The target is a VOC family protein from an unclassified Streptomyces.

Target sequence: MAVHKSLVLVLDSAEPMELADFYAGLLGAEVRPGQGGDYVEVVGEAGVHLAIRRDHGYAPPSWPRPDDAQQAHVLVRVAREDMDEAEREAIGLGATPVEARDNGGRNDTRHYADPAGHGFAMTAV

Starting minibinder sequence: MKLEKKLTEKEIKEYAWSFLRAKRYFSGESSSLKDQKEILEDALAFYEYLKENGEEGILEKYGISPETAEEVVRRIREWLEENR

Predicted starting complex, target first:
Amino acid sequence: MAVHKSLVLVLDSAEPMELADFYAGLLGAEVRPGQGGDYVEVVGEAGVHLAIRRDHGYAPPSWPRPDDAQQAHVLVRVAREDMDEAEREAIGLGATPVEARDNGGRNDTRHYADPAGHGFAMTAV
Amino acid sequence: MKLEKKLTEKEIKEYAWSFLRAKRYFSGESSSLKDQKEILEDALAFYEYLKENGEEGILEKYGISPETAEEVVRRIREWLEENR
Repeated sequence: MAVHKSLVLVLDSAEPMELADFYAGLLGAEVRPGQGGDYVEVVGEAGVHLAIRRDHGYAPPSWPRPDDAQQAHVLVRVAREDMDEAEREAIGLGATPVEARDNGGRNDTRHYADPAGHGFAMTAV
Repeated sequence: MKLEKKLTEKEIKEYAWSFLRAKRYFSGESSSLKDQKEILEDALAFYEYLKENGEEGILEKYGISPETAEEVVRRIREWLEENR
């Protein structure tokens, strides 16, 4: 029997509050800043728990450039009928859509950069 | 429709979203497009606004290369001609 553990995905940013506000708005979650604002949590229902850590040397990843390896990323699941509205909400909050590198067919997943340049995706379920 | 006033940032995001929907429709990333004529007219009007103001680069901020944008516009004009 494993010892109880819980999980938080941590993202780096030069401006943690700005990125936390983005995910809180996208996911309907609450922003919980730590002292000094160098670590900001985003906490919601259904296990939504992210955190943003200030990184003074942060530089956006170069993804989706062809020679950049895919790293871990946020994947948001959205009801199929809501995909267009979710995209509208994401763009309004500061997401940047990115071109798919291999876009040869139907695509249930759409790709974005968040305001700090991390890749994330939204997929129809 | 012709966009004659300077667009706000919110309006730019809304029109960019219309253009992105048109792009997804013509590229096969979406199989349908509700309110097709309205969305395509908005997307075309936005492209023409950007071109007139020397701001074509805004579409790249939404993941749409200049080559893709020109192809989408060509497809929009063909669709509107066929559906008038």

All structures and binding changes here are computed predictions, not laboratory measurements.

## Variant 1: K23F

Lys23, in the binder's first helix, has no lasting contact with the target. How would binding shift with K23F? It is predicted to weaken. Phenylalanine finds no steady partner either, so the contacts don't explain the loss.

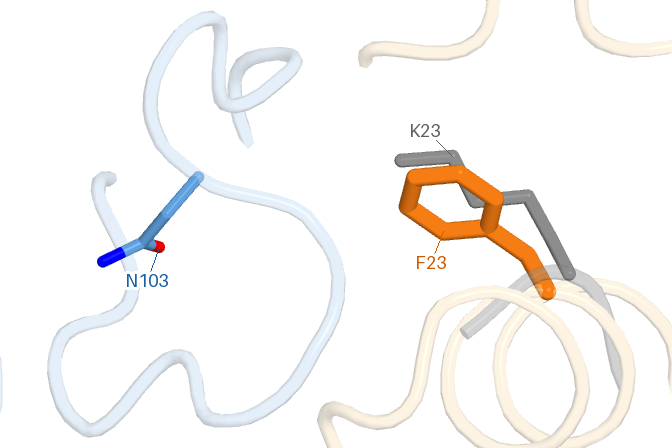
K23F near target Asn103, with the old side chain in gray, the new one in orange and the target in blue. Only one of the repeated predictions is pictured each time, with dashes for its possible hydrogen bonds; the text counts only contacts that most of the models share.

## Variant 2: L20K

On the same helix, Leu20 rests against the target's Glu87 and Pro97. What does L20K do to affinity? Predicted affinity drops sharply, and the binder has no reliable placement. Burying a charge where a hydrophobic side chain sat is probably costly.

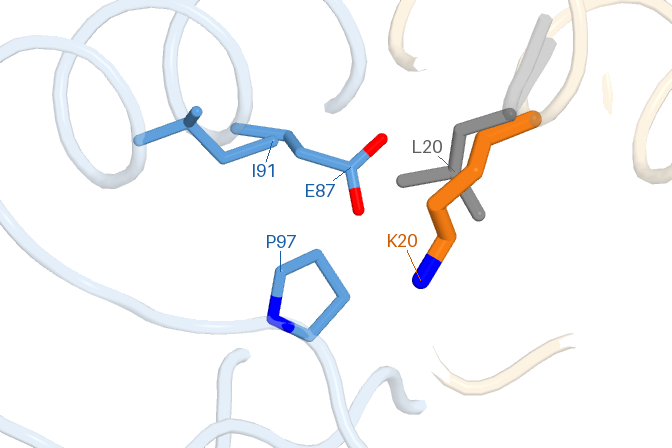
L20K with target Glu87, Ile91 and Pro97.

## Variant 3: R24T

The binder's Arg24, also in helix 1, forms a salt bridge with target Glu87 and lies against target Arg110 despite their like charges. Should we expect R24T to leave binding intact? No, modelled binding becomes far worse, with no dependable complex. Threonine is short and neutral, so it presumably cannot replace either contact.

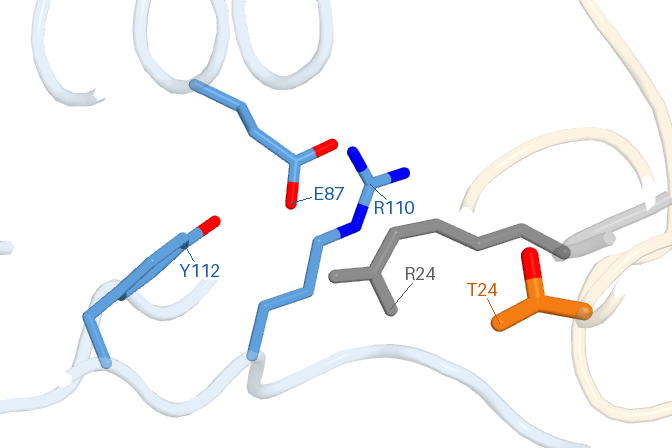
R24T with target Glu87, Arg110 and Tyr112.

## Variant 4: R24Q/G28D

This pair changes the same arginine and Gly28, a binder loop residue with no stable target contact. How does R24Q/G28D look for binding? Poor: predicted binding deteriorates badly, and the docking is uncertain. Losing the salt bridge is a plausible cause, though the new aspartate may contribute.

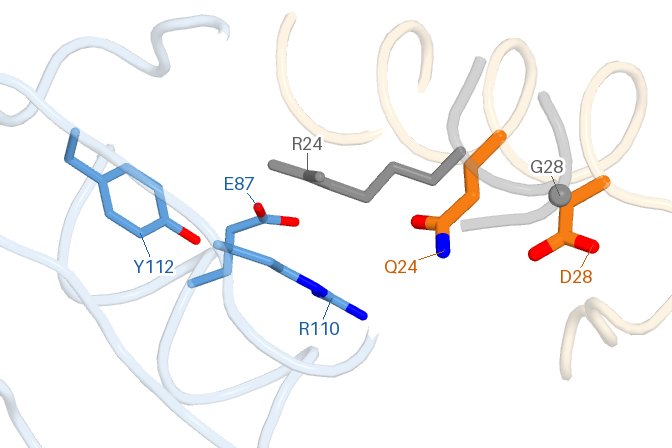
R24Q/G28D with target Glu87, Arg110 and Tyr112.

## Variant 5: W17Q/Y62R

Trp17 in binder helix 1 covers the target's Asp84, Glu87, Arg88 and Ile91, while Tyr62 in helix 3 meets target Ile91 and Pro97. Does W17Q/Y62R hurt binding? Yes, severely in the prediction, which yields no convincing complex. Replacing two aromatic side chains with polar ones likely removes much of the packing, but their shares cannot be separated.

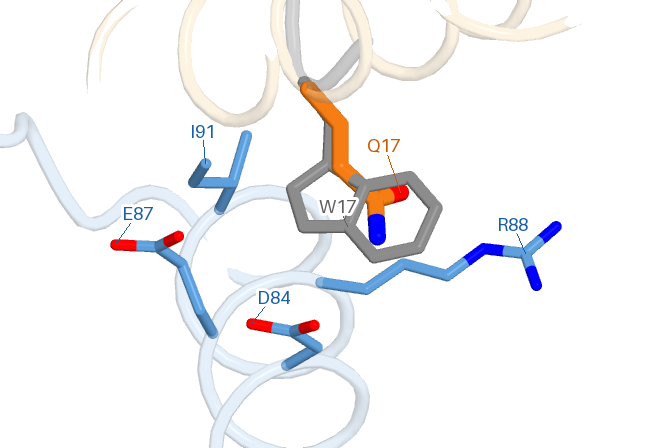
W17Q, overlaid on the parent's pose, with target Asp84, Glu87, Arg88 and Ile91.

## Variant 6: L20Q/E29Y

Binder Leu20 touches target Glu87 and Pro97, and the binder's loop residue Glu29 only grazes target Asn107. How would binding shift with L20Q/E29Y? It is expected to weaken greatly, and no clear binding arrangement emerges. As with L20K, a polar residue may be ill suited to position 20, although E29Y could also matter.

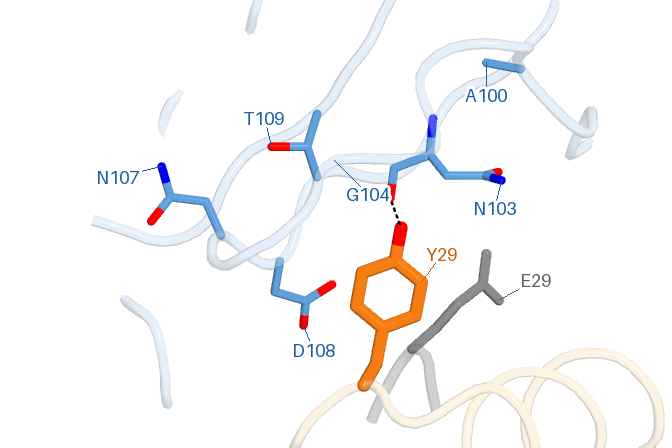
E29Y with target Ala100, Asn103, Gly104, Asn107, Asp108 and Thr109.

## Variant 7: K13F

Lys13, in binder helix 1, brushes the target's Ile91 and Gly92. What is the effect of K13F on affinity? Computed affinity falls steeply, leaving the binder's position unresolved. Such light contacts don't readily explain this, though a rigid ring may not fit where flexible lysine does.

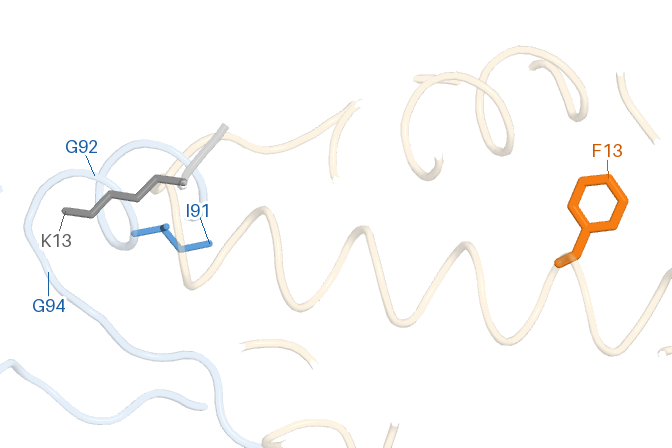
K13F, overlaid on the parent's pose, with target Ile91, Gly92 and Gly94.

## Variant 8: S31P/L33Y

Neither Ser31 nor Leu33, both in a binder loop, consistently touches the target. Should we expect S31P/L33Y to preserve binding or change it? The prediction is a large change for the worse, with no trustworthy docking. The contacts offer no explanation, and either mutation could be responsible.

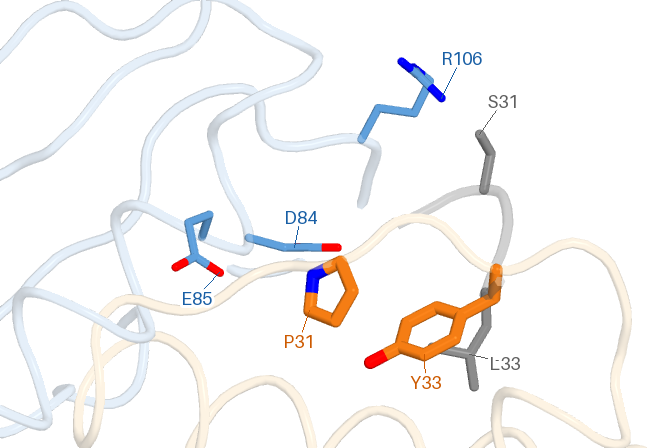
S31P/L33Y, overlaid on the parent's pose, with target Asp84, Glu85 and Arg106.

## Variant 9: G63S

Gly63, in the loop after binder helix 3, makes a backbone-to-backbone hydrogen bond with target Pro97. How does G63S look for binding? Very promising: predicted binding improves greatly, and this variant replaces the start as the parent sequence.

Ser63 also hydrogen-bonds to the Pro97 backbone and adds packing against target Val98. A small side chain probably seats the binder more snugly on this target loop. That apparently outweighs two losses: binder Ser30's hydrogen bond to target Arg110 and binder Tyr62's contact with target Ile91.

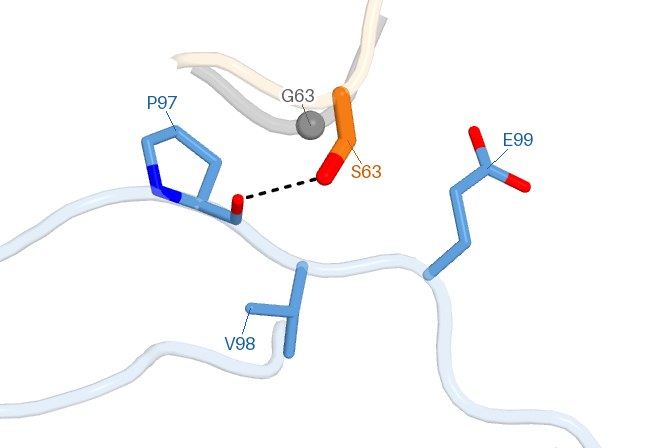
G63S with target Pro97, Val98 and Glu99.

## Variant 10: G28S

In the new parent sequence, loop residue Gly28 just reaches target Asn107. Does G28S hurt binding? No, predicted binding is essentially unchanged, and the mutation is not kept. Ser28 has no regular target partner, which may be why it matters little. Elsewhere, target Glu87 gains a hydrogen bond from binder Trp17 and loses contact with binder Leu20.

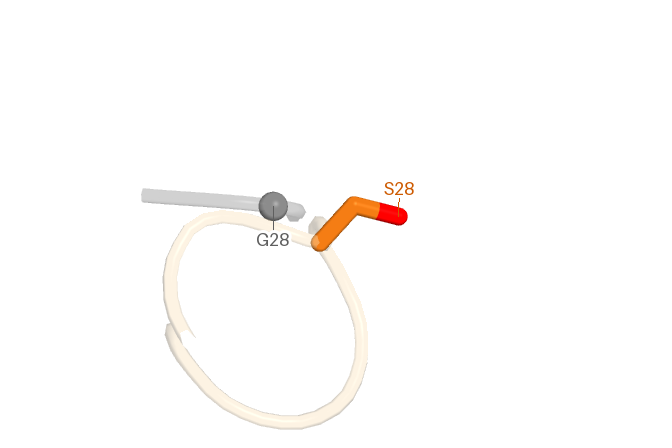
G28S, with no target residue close enough to draw.

## Variant 11: R24Y/S30E

Binder Arg24 pairs with target Glu87 and leans on target Arg110, which the binder's loop residue Ser30 now only skims. How would binding shift with R24Y/S30E? It is predicted to weaken greatly.

Tyr24 touches both target residues, but a hydrogen bond to Glu87 replaces the salt bridge. Glu30 brings its negative charge close to target Asp84. Binder Trp17 also loses target Ile91, and binder Leu20 loses target Glu87 and Pro97. Poorer charge pairing and looser packing probably both contribute.

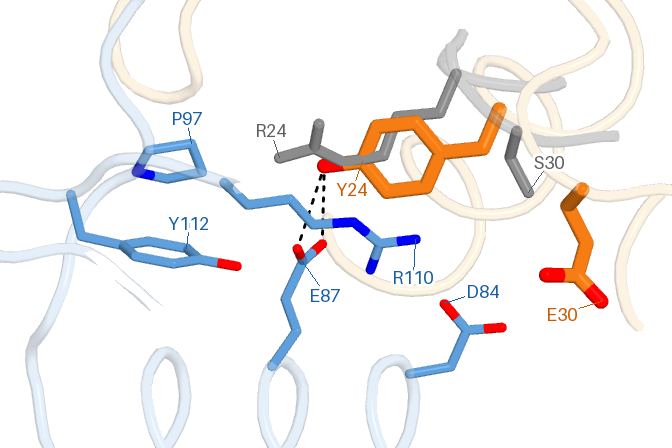
R24Y/S30E with target Asp84, Glu87, Pro97, Arg110 and Tyr112.

## Variant 12: L20V

The parent's Leu20 still sits against target Glu87 and Pro97. What does L20V do to affinity? Predicted affinity increases, and L20V joins G63S in the parent sequence.

Val20 nestles against target Ile91 and Pro97, two nonpolar partners that likely suit a compact hydrophobic side chain. Binder Arg24 and Tyr62 gain packing with target Glu87 and Thr96, respectively, while binder Lys13 and Trp17 lose it with target Ile91 and Asp84.

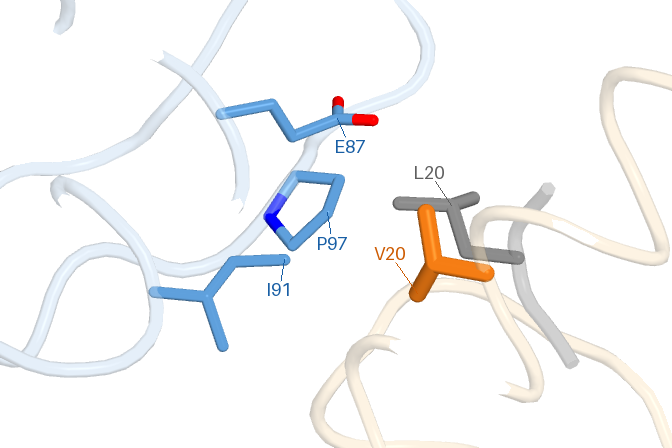
L20V with target Glu87, Ile91 and Pro97.

## Variant 13: W17M

Binder Trp17 now spans target Glu87, Arg88 and Ile91. Should we expect W17M to leave binding intact? No, computed binding is far worse, and the binder cannot be placed with confidence. Methionine is hydrophobic too, which suggests that this stretch of target helix needs tryptophan's broad, flat ring.

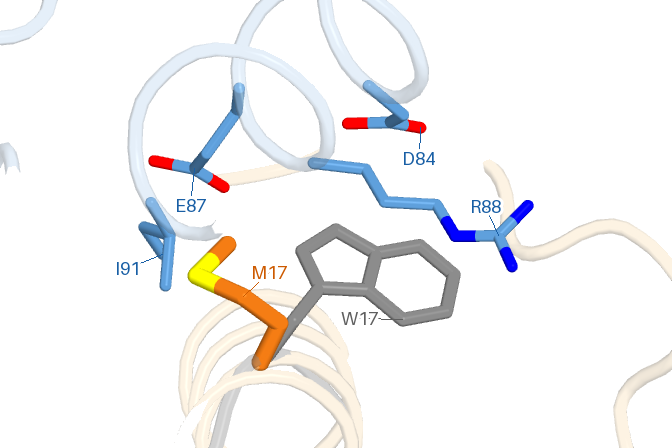
W17M, overlaid on the parent's pose, with target Asp84, Glu87, Arg88 and Ile91.

## Variant 14: K23R/S63A

In the current parent sequence, Lys23 forms a salt bridge with target Glu99, and Ser63 hydrogen-bonds to the backbone of target Pro97. How does K23R/S63A look for binding? Poor: modelled binding deteriorates.

Arg23 holds no steady contact, and Ala63 touches target Val98 without the hydrogen bond. Binder Val20 and Tyr62 lose target Ile91 and Thr96, respectively, though binder Lys13 regains Ile91. Either missing polar interaction could account for the decline.

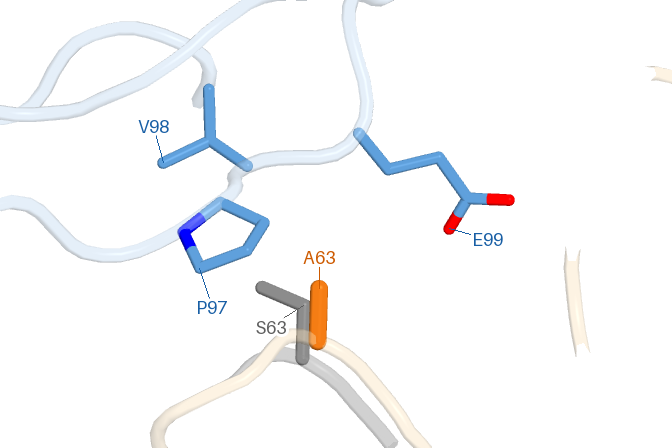
S63A with target Pro97, Val98 and Glu99.

## Variant 15: R21A/S31P

Arg21, in binder helix 1, lies against target Asp84 and forms a salt bridge with it, while binder Ser31 has no lasting contact. Does R21A/S31P hurt binding? No, it is predicted to help, and both mutations enter the parent sequence.

Neither new residue steadily touches the target, but binder Leu33 now meets Asp84. Alanine may make room, or proline may reshape the loop. S31P also appeared in the much weaker S31P/L33Y variant, so it cannot be credited alone.

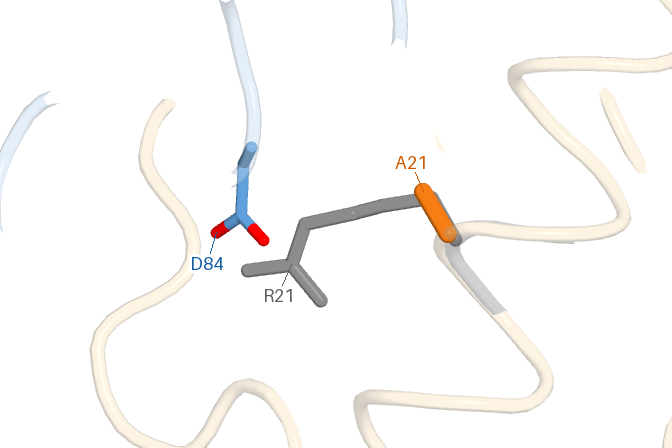
R21A with target Asp84.

## Variant 16: R24E

Binder Arg24 still bridges to target Glu87 and presses against both it and target Arg110. How would binding shift with R24E? It is expected to weaken drastically, with no well-defined complex. Glutamate might seem a match for Arg110, but losing the salt bridge and repelling Glu87 probably count for more.

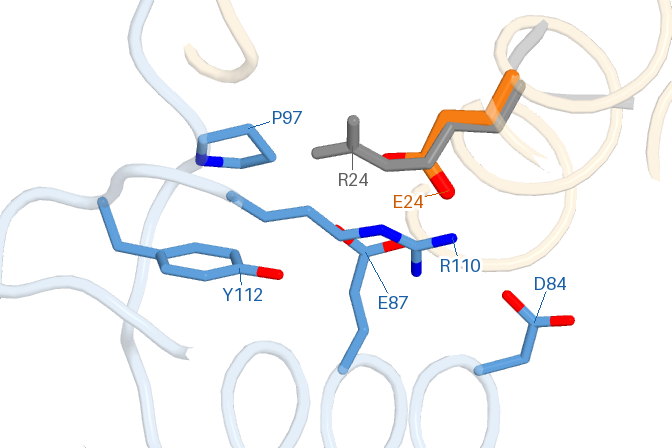
R24E, overlaid on the parent's pose, with target Asp84, Glu87, Pro97, Arg110 and Tyr112.

## Variant 17: V20R/R24K

Binder Val20 contacts target Ile91 and Pro97, one helical turn from where Arg24 meets target Glu87 and Arg110. What is the effect of V20R/R24K on affinity? Predicted affinity plunges, and the docking becomes unreliable. Arginine likely suits the nonpolar patch poorly, and lysine keeps the charge at position 24 without arginine's flat tip. Their effects cannot be told apart.

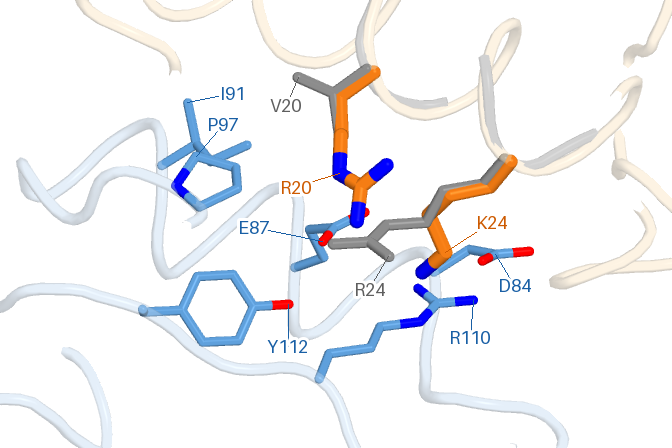
V20R/R24K, overlaid on the parent's pose, with target Asp84, Glu87, Ile91, Pro97, Arg110 and Tyr112.

## What this target wants from a binder

The best design carries L20V/R21A/S31P/G63S. Its interface is confidently modelled, and its predicted binding is far better than the start's.

Final sequence: MKLEKKLTEKEIKEYAWSFVAAKRYFSGESPSLKDQKEILEDALAFYEYLKENGEEGILEKYSISPETAEEVVRRIREWLEENR

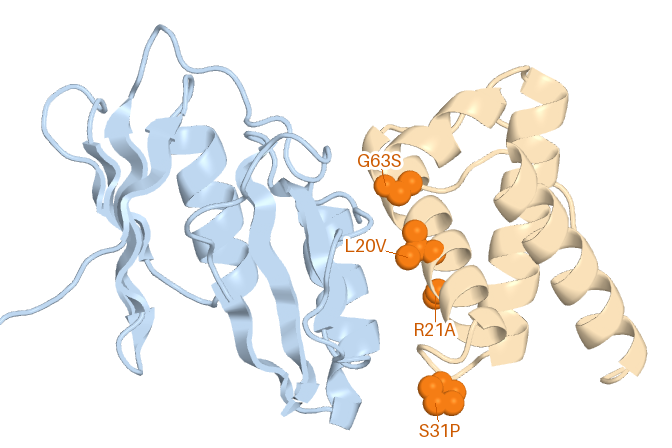
The final complex, with the target in pale blue, the binder in pale orange and side chains that differ from the start as orange spheres.

The predictions favor three anchors on binder helix 1. Position 17 calls for a broad tryptophan across target Glu87, Arg88 and Ile91. Position 20 suits a compact hydrophobic residue, valine over leucine, against target Ile91 and Pro97. Position 24 favors arginine paired with target Glu87, even beside target Arg110. Beyond that helix, serine is favored at binder position 63, hydrogen-bonded to the backbone of target Pro97.

Around these, binder Glu14 pairs with target Arg88, binder Tyr62 covers target Thr96 and Pro97, and the binder's Glu29, Ser30 and Leu33 together engage target Asp84 and Arg110. The salt bridge from binder position 21 appears dispensable, at least alongside S31P.

The predictions disfavor replacing the binder's Trp17 or Arg24, putting polar or charged residues at position 20, and placing phenylalanine at 13 or 23.